Side-chain changes in a minibinder for the ribonuclease P protein

The target is the ribonuclease P protein component of Moraxella atlantae.

Target sequence: MQLSHRRFTKAQRLLTAQDFKQVFDHTAFKVHTTHLLFFVRVRHDQNAPNRLGLAIAKKKIKRAHERNRLKRLLREYFRQYQAQLPCAVEMAVIAKQDVSSCDNANLLAQIAQAFEQITRKSLKMQRSNV

Starting binder sequence: HISPKELLEAMNIVFVVPLEEIAERVKDEEVREVIERLIKAIENGDLHPESELLYLHNFFEAMKGEGGEEDEKMRLQMLFILKEVYEQQLARQ

Modelled complex:
Amino acid sequence: MQLSHRRFTKAQRLLTAQDFKQVFDHTAFKVHTTHLLFFVRVRHDQNAPNRLGLAIAKKKIKRAHERNRLKRLLREYFRQYQAQLPCAVEMAVIAKQDVSSCDNANLLAQIAQAFEQITRKSLKMQRSNV
Amino acid sequence: HISPKELLEAMNIVFVVPLEEIAERVKDEEVREVIERLIKAIENGDLHPESELLYLHNFFEAMKGEGGEEDEKMRLQMLFILKEVYEQQLARQ
Repeated sequence: MQLSHRRFTKAQRLLTAQDFKQVFDHTAFKVHTTHLLFFVRVRHDQNAPNRLGLAIAKKKIKRAHERNRLKRLLREYFRQYQAQLPCAVEMAVIAKQDVSSCDNANLLAQIAQAFEQITRKSLKMQRSNV
Repeated sequence: HISPKELLEAMNIVFVVPLEEIAERVKDEEVREVIERLIKAIENGDLHPESELLYLHNFFEAMKGEGGEEDEKMRLQMLFILKEVYEQQLARQ
């Protein structure tokens, strides 16, 4: 039997169109990279789990193995680093363009940069609310 | 804040991805073809015929209680998407 507490769990996912709509309707800020756009909702309840949702349409990235590669990199980075976020957030991530010309190291650098910006912007919002 | 263009693009992607998954799961070929036309209309920013939205609504409403848990989740998500698409189209007119 395998322990699941180190996996990207269902509670950590945006699963339905309604989940994504809630993030878009309550977006506190957005983060752009070359290939990605993050919409970030800051949760009022700090006990809420961080959540990641990926909305990668075939029109943007036609090849399934490329969509799966991007999803894997995002999910793995989120799994490893989401606990370091300073407040409870939900992230809806959108591909802005095809990633076939962009290798794993570049994509990971963009994801890391985005998490750094999310951290900074989230901290500014916490301080402003004091 | 997100721009109206960014919000529209995000909402279209949010509808299209689950619709693609639903279309792959649906066994009825006629229903699948209507869903595929809906996907194309959303991607192109075109209005979808209200008669086809109603057709899909009635089909998925009638499925209540006819499948397992995953079929019910698919049904509810489809009904939510249809409502949102219809309301979005009304706002554009």

All structures here are models, and all effects on binding are predictions that no experiment has tested.

1. Glu6Tyr is expected to be a much weaker binder than the starting design, which serves as the baseline until a mutant improves on it. Glu6, in the binder's first helix, forms a salt bridge with Lys30 on a target strand. Tyrosine offers a neutral ring in place of that negative charge, a likely cause of the loss. The mutant cannot be placed reliably on the target, so its contacts are unknown.

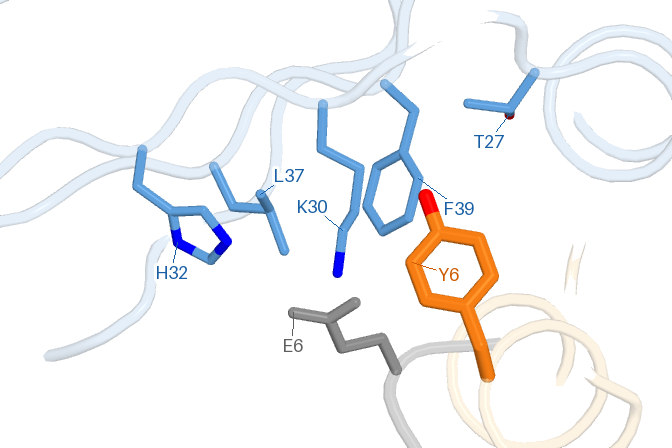
Glu6Tyr, with the old side chain in gray, the new one in orange, and target residues including Lys30 and Phe39 in blue. Dashes in these pictures mark polar contacts in a single prediction; the text follows the consensus of the predictions, so the two can differ.

2. Gln77Thr is expected to give a weaker binder. From helix 4, binder Gln77 rests against target Thr16 and hydrogen-bonds to the backbone of target Ala17. Short, branched threonine may not reach that backbone, although the mutant's model is too uncertain to show this.

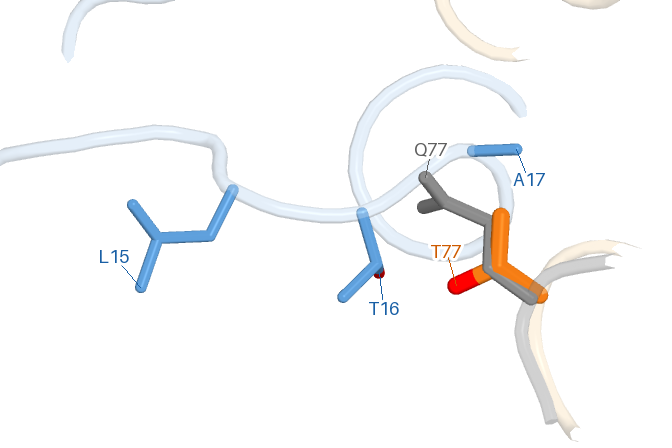
Gln77Thr beside target Leu15, Thr16 and Ala17.

3. With Glu6Ile, a weaker binder is expected, and no dependable binding arrangement emerges. Isoleucine is hydrophobic and cannot pair with the charge of target Lys30, which again suggests that the salt bridge matters.

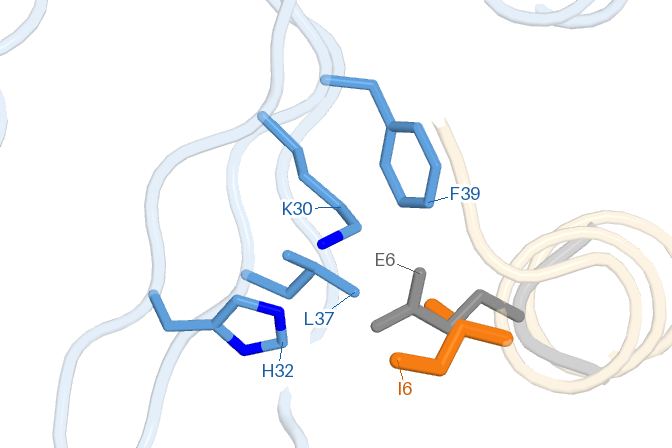
Glu6Ile near target Lys30, His32, Leu37 and Phe39.

4. Lys73Thr/Glu84Phe is expected to bind about as well as the baseline and is not kept. In binder helix 4, Thr73 removes a positive charge near target Lys10, and Phe84 lies against target Lys21 as the glutamate does. Binder Gln77, however, loses its hydrogen bond to the target backbone. Relief of repulsion and loss of that bond may offset each other.

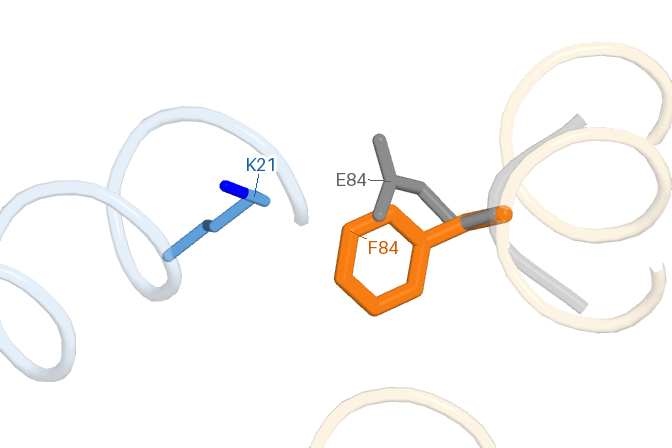
Glu84Phe beside target Lys21.

5. Val14Ile is expected to be a weaker binder. Val14, in binder helix 1, sits against a hydrophobic patch of Ala17, Phe20 and Phe24 on a target helix. Isoleucine adds just one methylene group, yet the mutant has no trustworthy placement, suggesting that space here is tight.

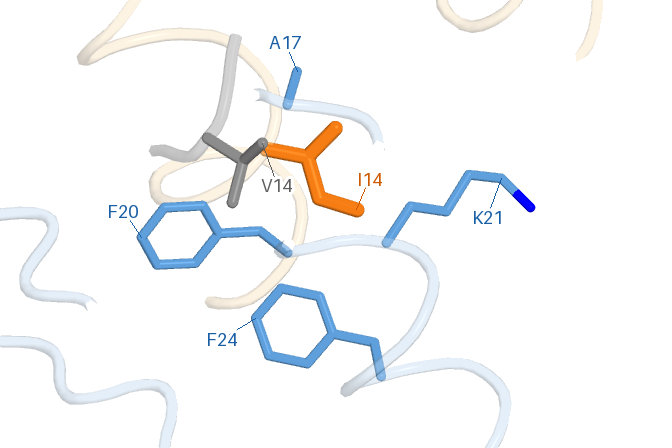
Val14Ile among target Ala17, Phe20, Lys21 and Phe24.

6. For Ile2Val/Glu87Lys, expected binding is essentially unchanged, and the baseline stays. In the binder's opening loop, valine preserves the isoleucine's contacts with target Thr27 and Phe39. Binder position 87, in helix 4, has no lasting target contact with either charge. Binder Phe80 gains contact with target Lys21, without evident benefit.

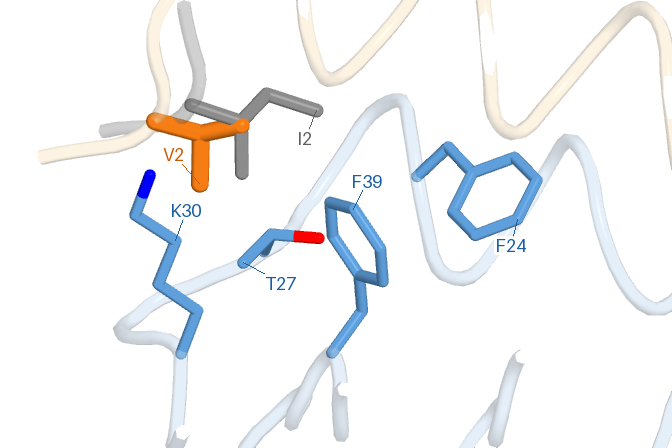
Ile2Val near target Phe24, Thr27, Lys30 and Phe39.

7. Val17Ala/Gln77Arg is expected to be a much stronger binder and becomes the baseline. In binder helix 1, Val17 touches target Ala55, Ile56 and Ala57, whereas alanine reaches only Ala55. Arg77 gives up the glutamine's packing and hydrogen bond. Elsewhere, binder Ile2 gains target Phe24, binder Met11 gains target Ala17 and Phe20, and binder Lys73 no longer lies near target Lys10, though binder Ala10 and Phe80 lose some packing. The binder may settle more favorably as a whole, but neither mutation can be credited alone.

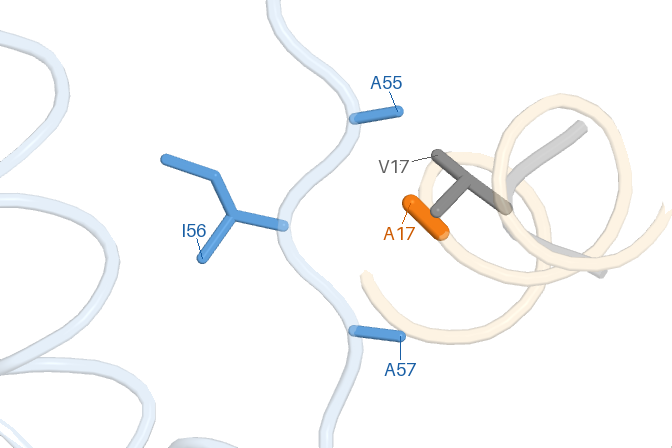
Val17Ala beside target Ala55, Ile56 and Ala57.

8. A much weaker binder is expected from Glu6His. In the new baseline, binder Glu6 pairs with target Lys30 and also leans on target Phe39. Histidine is mostly uncharged and probably cannot replace that pairing; the mutant finds no convincing fit.

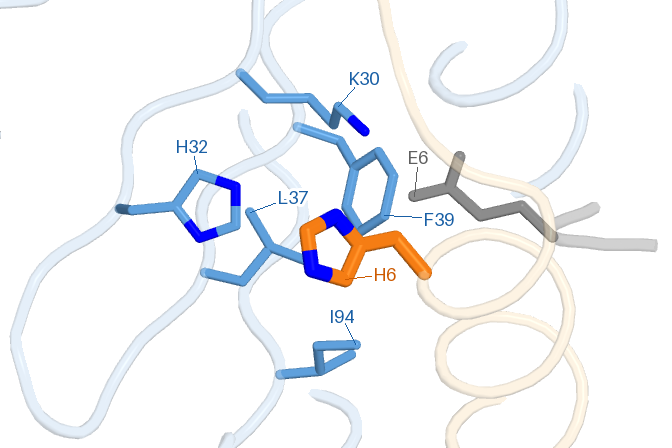
Glu6His laid onto the baseline's pose, near target Lys30, His32 and Phe39.

9. Val14Phe is expected to make a much weaker binder, with no reliable complex. An aromatic ring might seem a good partner for target Phe20 and Phe24, but valine already contacts them. As with isoleucine, the likely problem is excess volume.

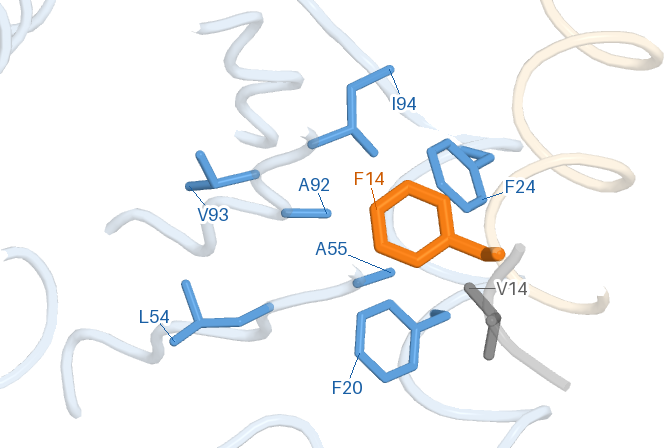
Val14Phe among target Phe20, Phe24, Leu54 and Ile94.

10. The Glu84Ile mutant is expected to be a much weaker binder. In this baseline, binder Glu84 lies against target Thr16 and Ala17 and hydrogen-bonds to the latter's backbone. An isoleucine side chain cannot make that bond, which may explain why the mutant's placement becomes uncertain.

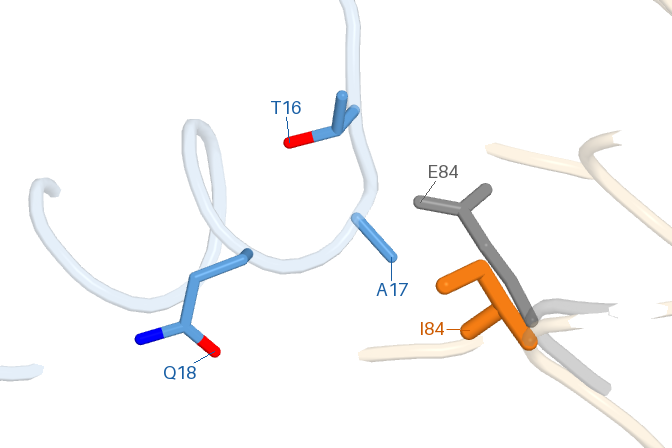
Glu84Ile laid onto the baseline's pose, near target Thr16, Ala17 and Gln18.

11. Val14Met/Ala17Leu is expected to be a much weaker binder and yields no credible binding geometry. Both mutations enlarge helix 1 side chains, one facing target Phe20 and Phe24 and the other target Ala55. Crowding at binder position 14 would fit the earlier mutants, but the two effects cannot be separated.

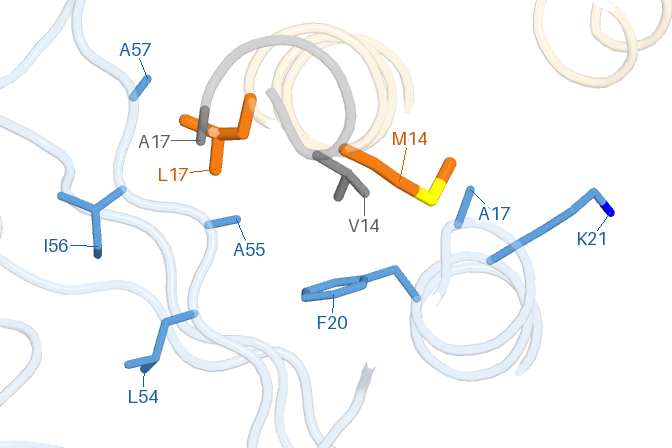
Val14Met/Ala17Leu near target Ala17, Phe20, Ala55 and Ile56.

12. With Glu6Leu/Phe80Leu, the expectation is a much weaker binder, whose contacts cannot be assigned. The binder loses both the charge that pairs with target Lys30 and the helix 4 ring that touches target Thr16. Losing Glu6 could be enough, so this says little about Phe80 itself.

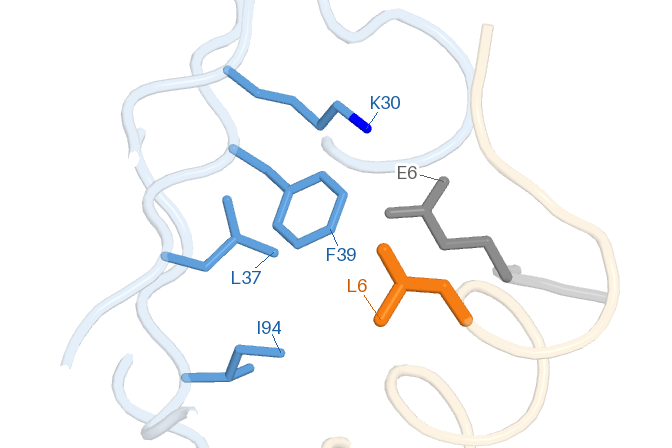
Glu6Leu near target Lys30, Leu37, Phe39 and Ile94.

13. Met11Arg/Ala17Val is expected to give a much weaker binder, without a well-defined complex. Met11, in binder helix 1, spreads across target Ala17, Phe20, Lys21 and Phe24. Arginine would bring a positive charge to a largely hydrophobic surface beside a lysine, plausibly a poor match. Restoring valine opposite target Ala55 may also contribute.

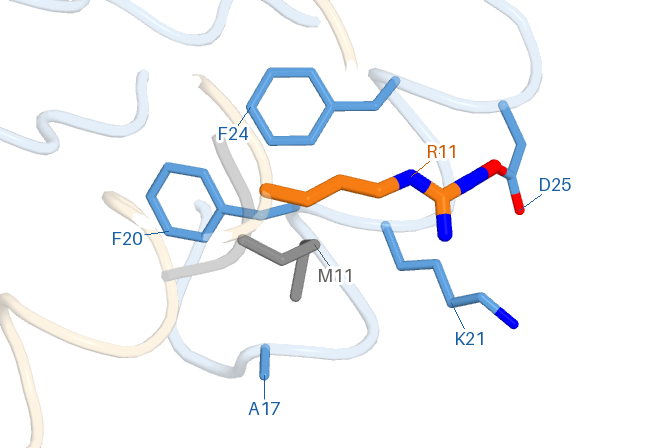
Met11Arg among target Phe20, Lys21, Phe24 and Asp25.

14. Glu84Gln is expected to be a weaker binder. Glutamine retains the contact with target Thr16 and the hydrogen bond to the backbone of target Ala17, but loses the packing against that alanine. The retained bond may explain why it fares better than isoleucine, while the missing charge may matter near the start of a target helix, where negative groups are often favorable.

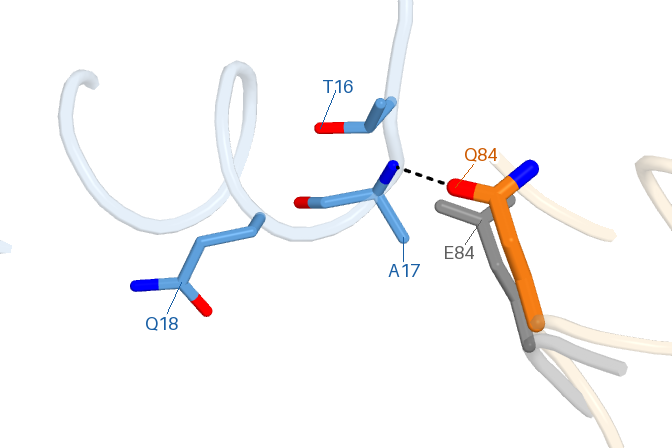
Glu84Gln beside target Thr16, Ala17 and Gln18.

15. For Glu6Asp, a much weaker binder is expected, and its position on the target is unresolved. Aspartate keeps the charge but is one methylene shorter. Charge alone therefore seems insufficient: glutamate's length may be needed to reach target Lys30 while lying against target Phe39.

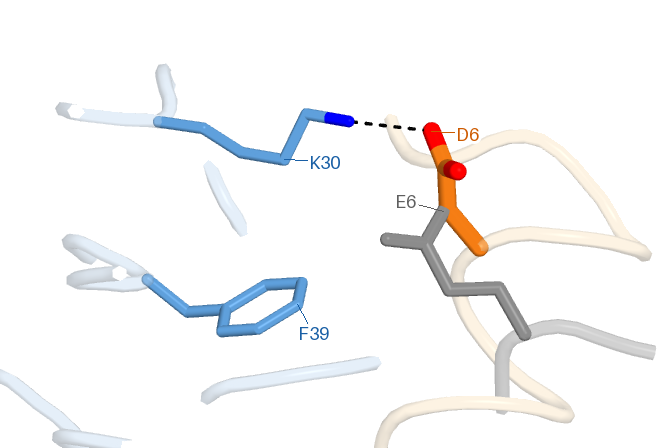
Glu6Asp beside target Lys30 and Phe39.

16. Glu24Gln is expected to be a much weaker binder. Glu24, in binder helix 1, forms salt bridges with target Lys58 and Arg67, whereas glutamine only hydrogen-bonds to Arg67. Because the two side chains are nearly the same shape, the result points to the value of a negative charge at this basic patch.

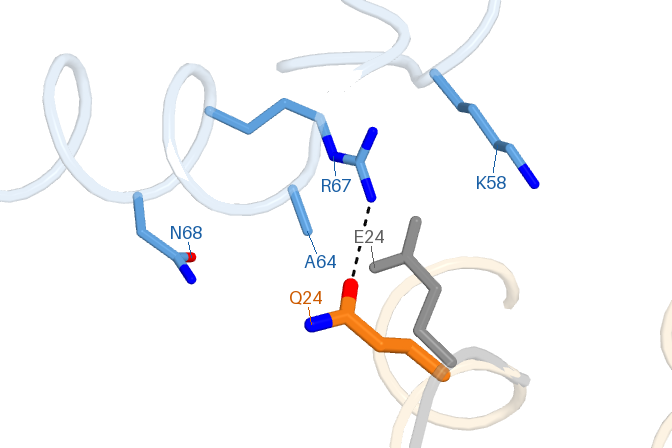
Glu24Gln near target Lys58, Ala64, Arg67 and Asn68.

17. Pro18Gln is expected to be a stronger binder and is carried forward. Proline, in binder helix 1, makes no consistent target contact. Glutamine hydrogen-bonds to the backbone of target Leu15 and Ala17 and rests against that alanine. Nearby packing shifts, with binder Phe80 moving from target Thr16 to target Ala17 and Gln18, and binder Lys73 again approaches target Lys10. The new hydrogen bonds probably drive the gain, and removing proline may also ease the helix.

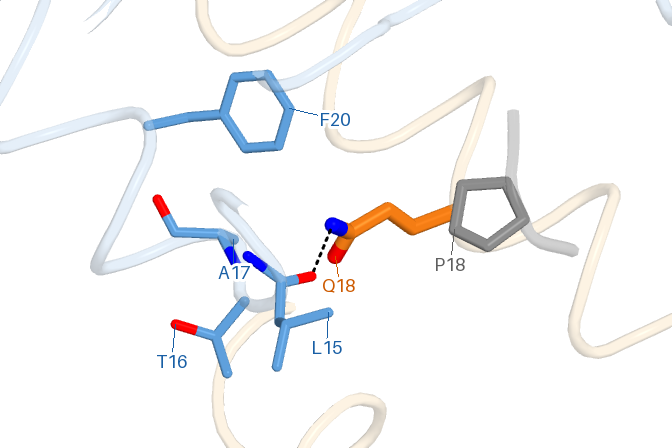
Pro18Gln near target Leu15, Thr16, Ala17 and Phe20.

18. Ala17Tyr is expected to be a binder of similar strength and is not adopted. Tyrosine extends the alanine's contact with target Ala55 to Leu54 and Ile56 and hydrogen-bonds to target Lys71, while binder Gln18 stops packing against target Ala17. A large side chain can evidently fit here, but extra contact need not improve predicted binding.

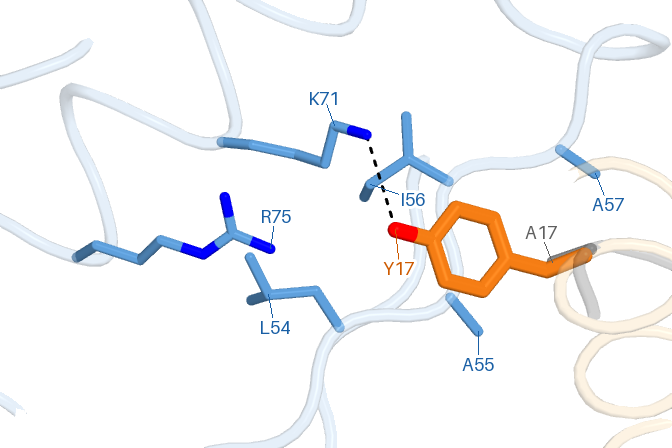
Ala17Tyr among target Leu54, Ala55, Ile56 and Lys71.

19. With Arg77Asn, a stronger binder is expected, and the mutation is kept. Arginine only grazes target Leu15, whereas asparagine sits against target Thr16 and hydrogen-bonds to the backbone of target Ala17, as the original glutamine does. In addition, binder Ala17 reaches target Ile56, binder Gln18 meets target Thr16, and binder Glu70 forms a salt bridge with target Lys10. An amide appears well suited to this stretch of backbone.

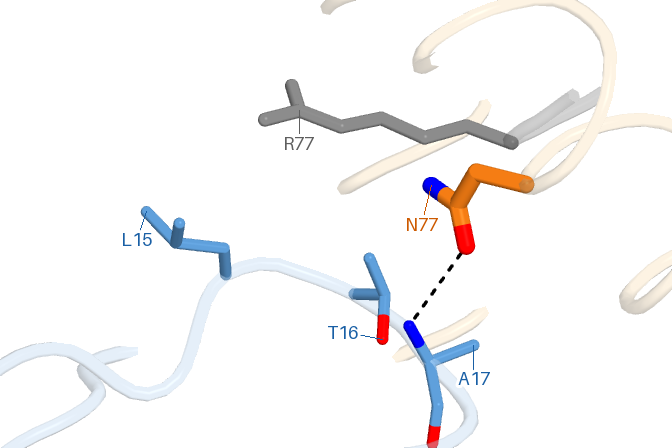
Arg77Asn beside target Leu15, Thr16 and Ala17.

The best design overall carries Val17Ala/Pro18Gln/Gln77Asn relative to the start and is expected to be a much stronger binder than the starting design.

Final binder sequence: HISPKELLEAMNIVFVAQLEEIAERVKDEEVREVIERLIKAIENGDLHPESELLYLHNFFEAMKGEGGEEDEKMRLNMLFILKEVYEQQLARQ

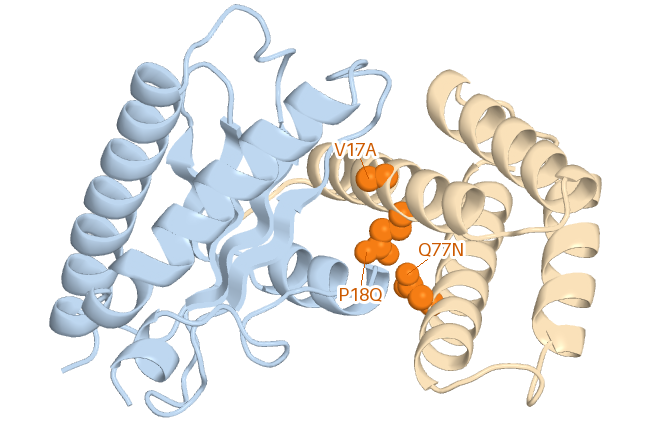
The final complex, with the target in pale blue, the binder in pale orange, and side chains that differ from the start as orange spheres.

The predictions favor a binder whose first helix has a hydrophobic center flanked by acidic residues. Binder Leu7, Ala10, Met11 and Val14, with Ile2 from the preceding loop, cover the surface around target Phe20, Phe24 and Phe39. Valine suits position 14, where every larger replacement fares worse. Binder positions 6 and 24 call for glutamate, facing target Lys30 and Lys58. Binder position 17 is more permissive, accepting alanine or tyrosine.

The predictions also favor amides at binder positions 18 and 77, glutamine and asparagine respectively, which hydrogen-bond to the target backbone around Leu15 and Ala17. Glutamate is the safest choice at binder position 84, although its contacts depend on the surrounding design. The changes to avoid in the binder are shortening or neutralizing Glu6, neutralizing Glu24, enlarging Val14, placing threonine at 77 or isoleucine or glutamine at 84, and, less certainly, putting a positive charge at 11.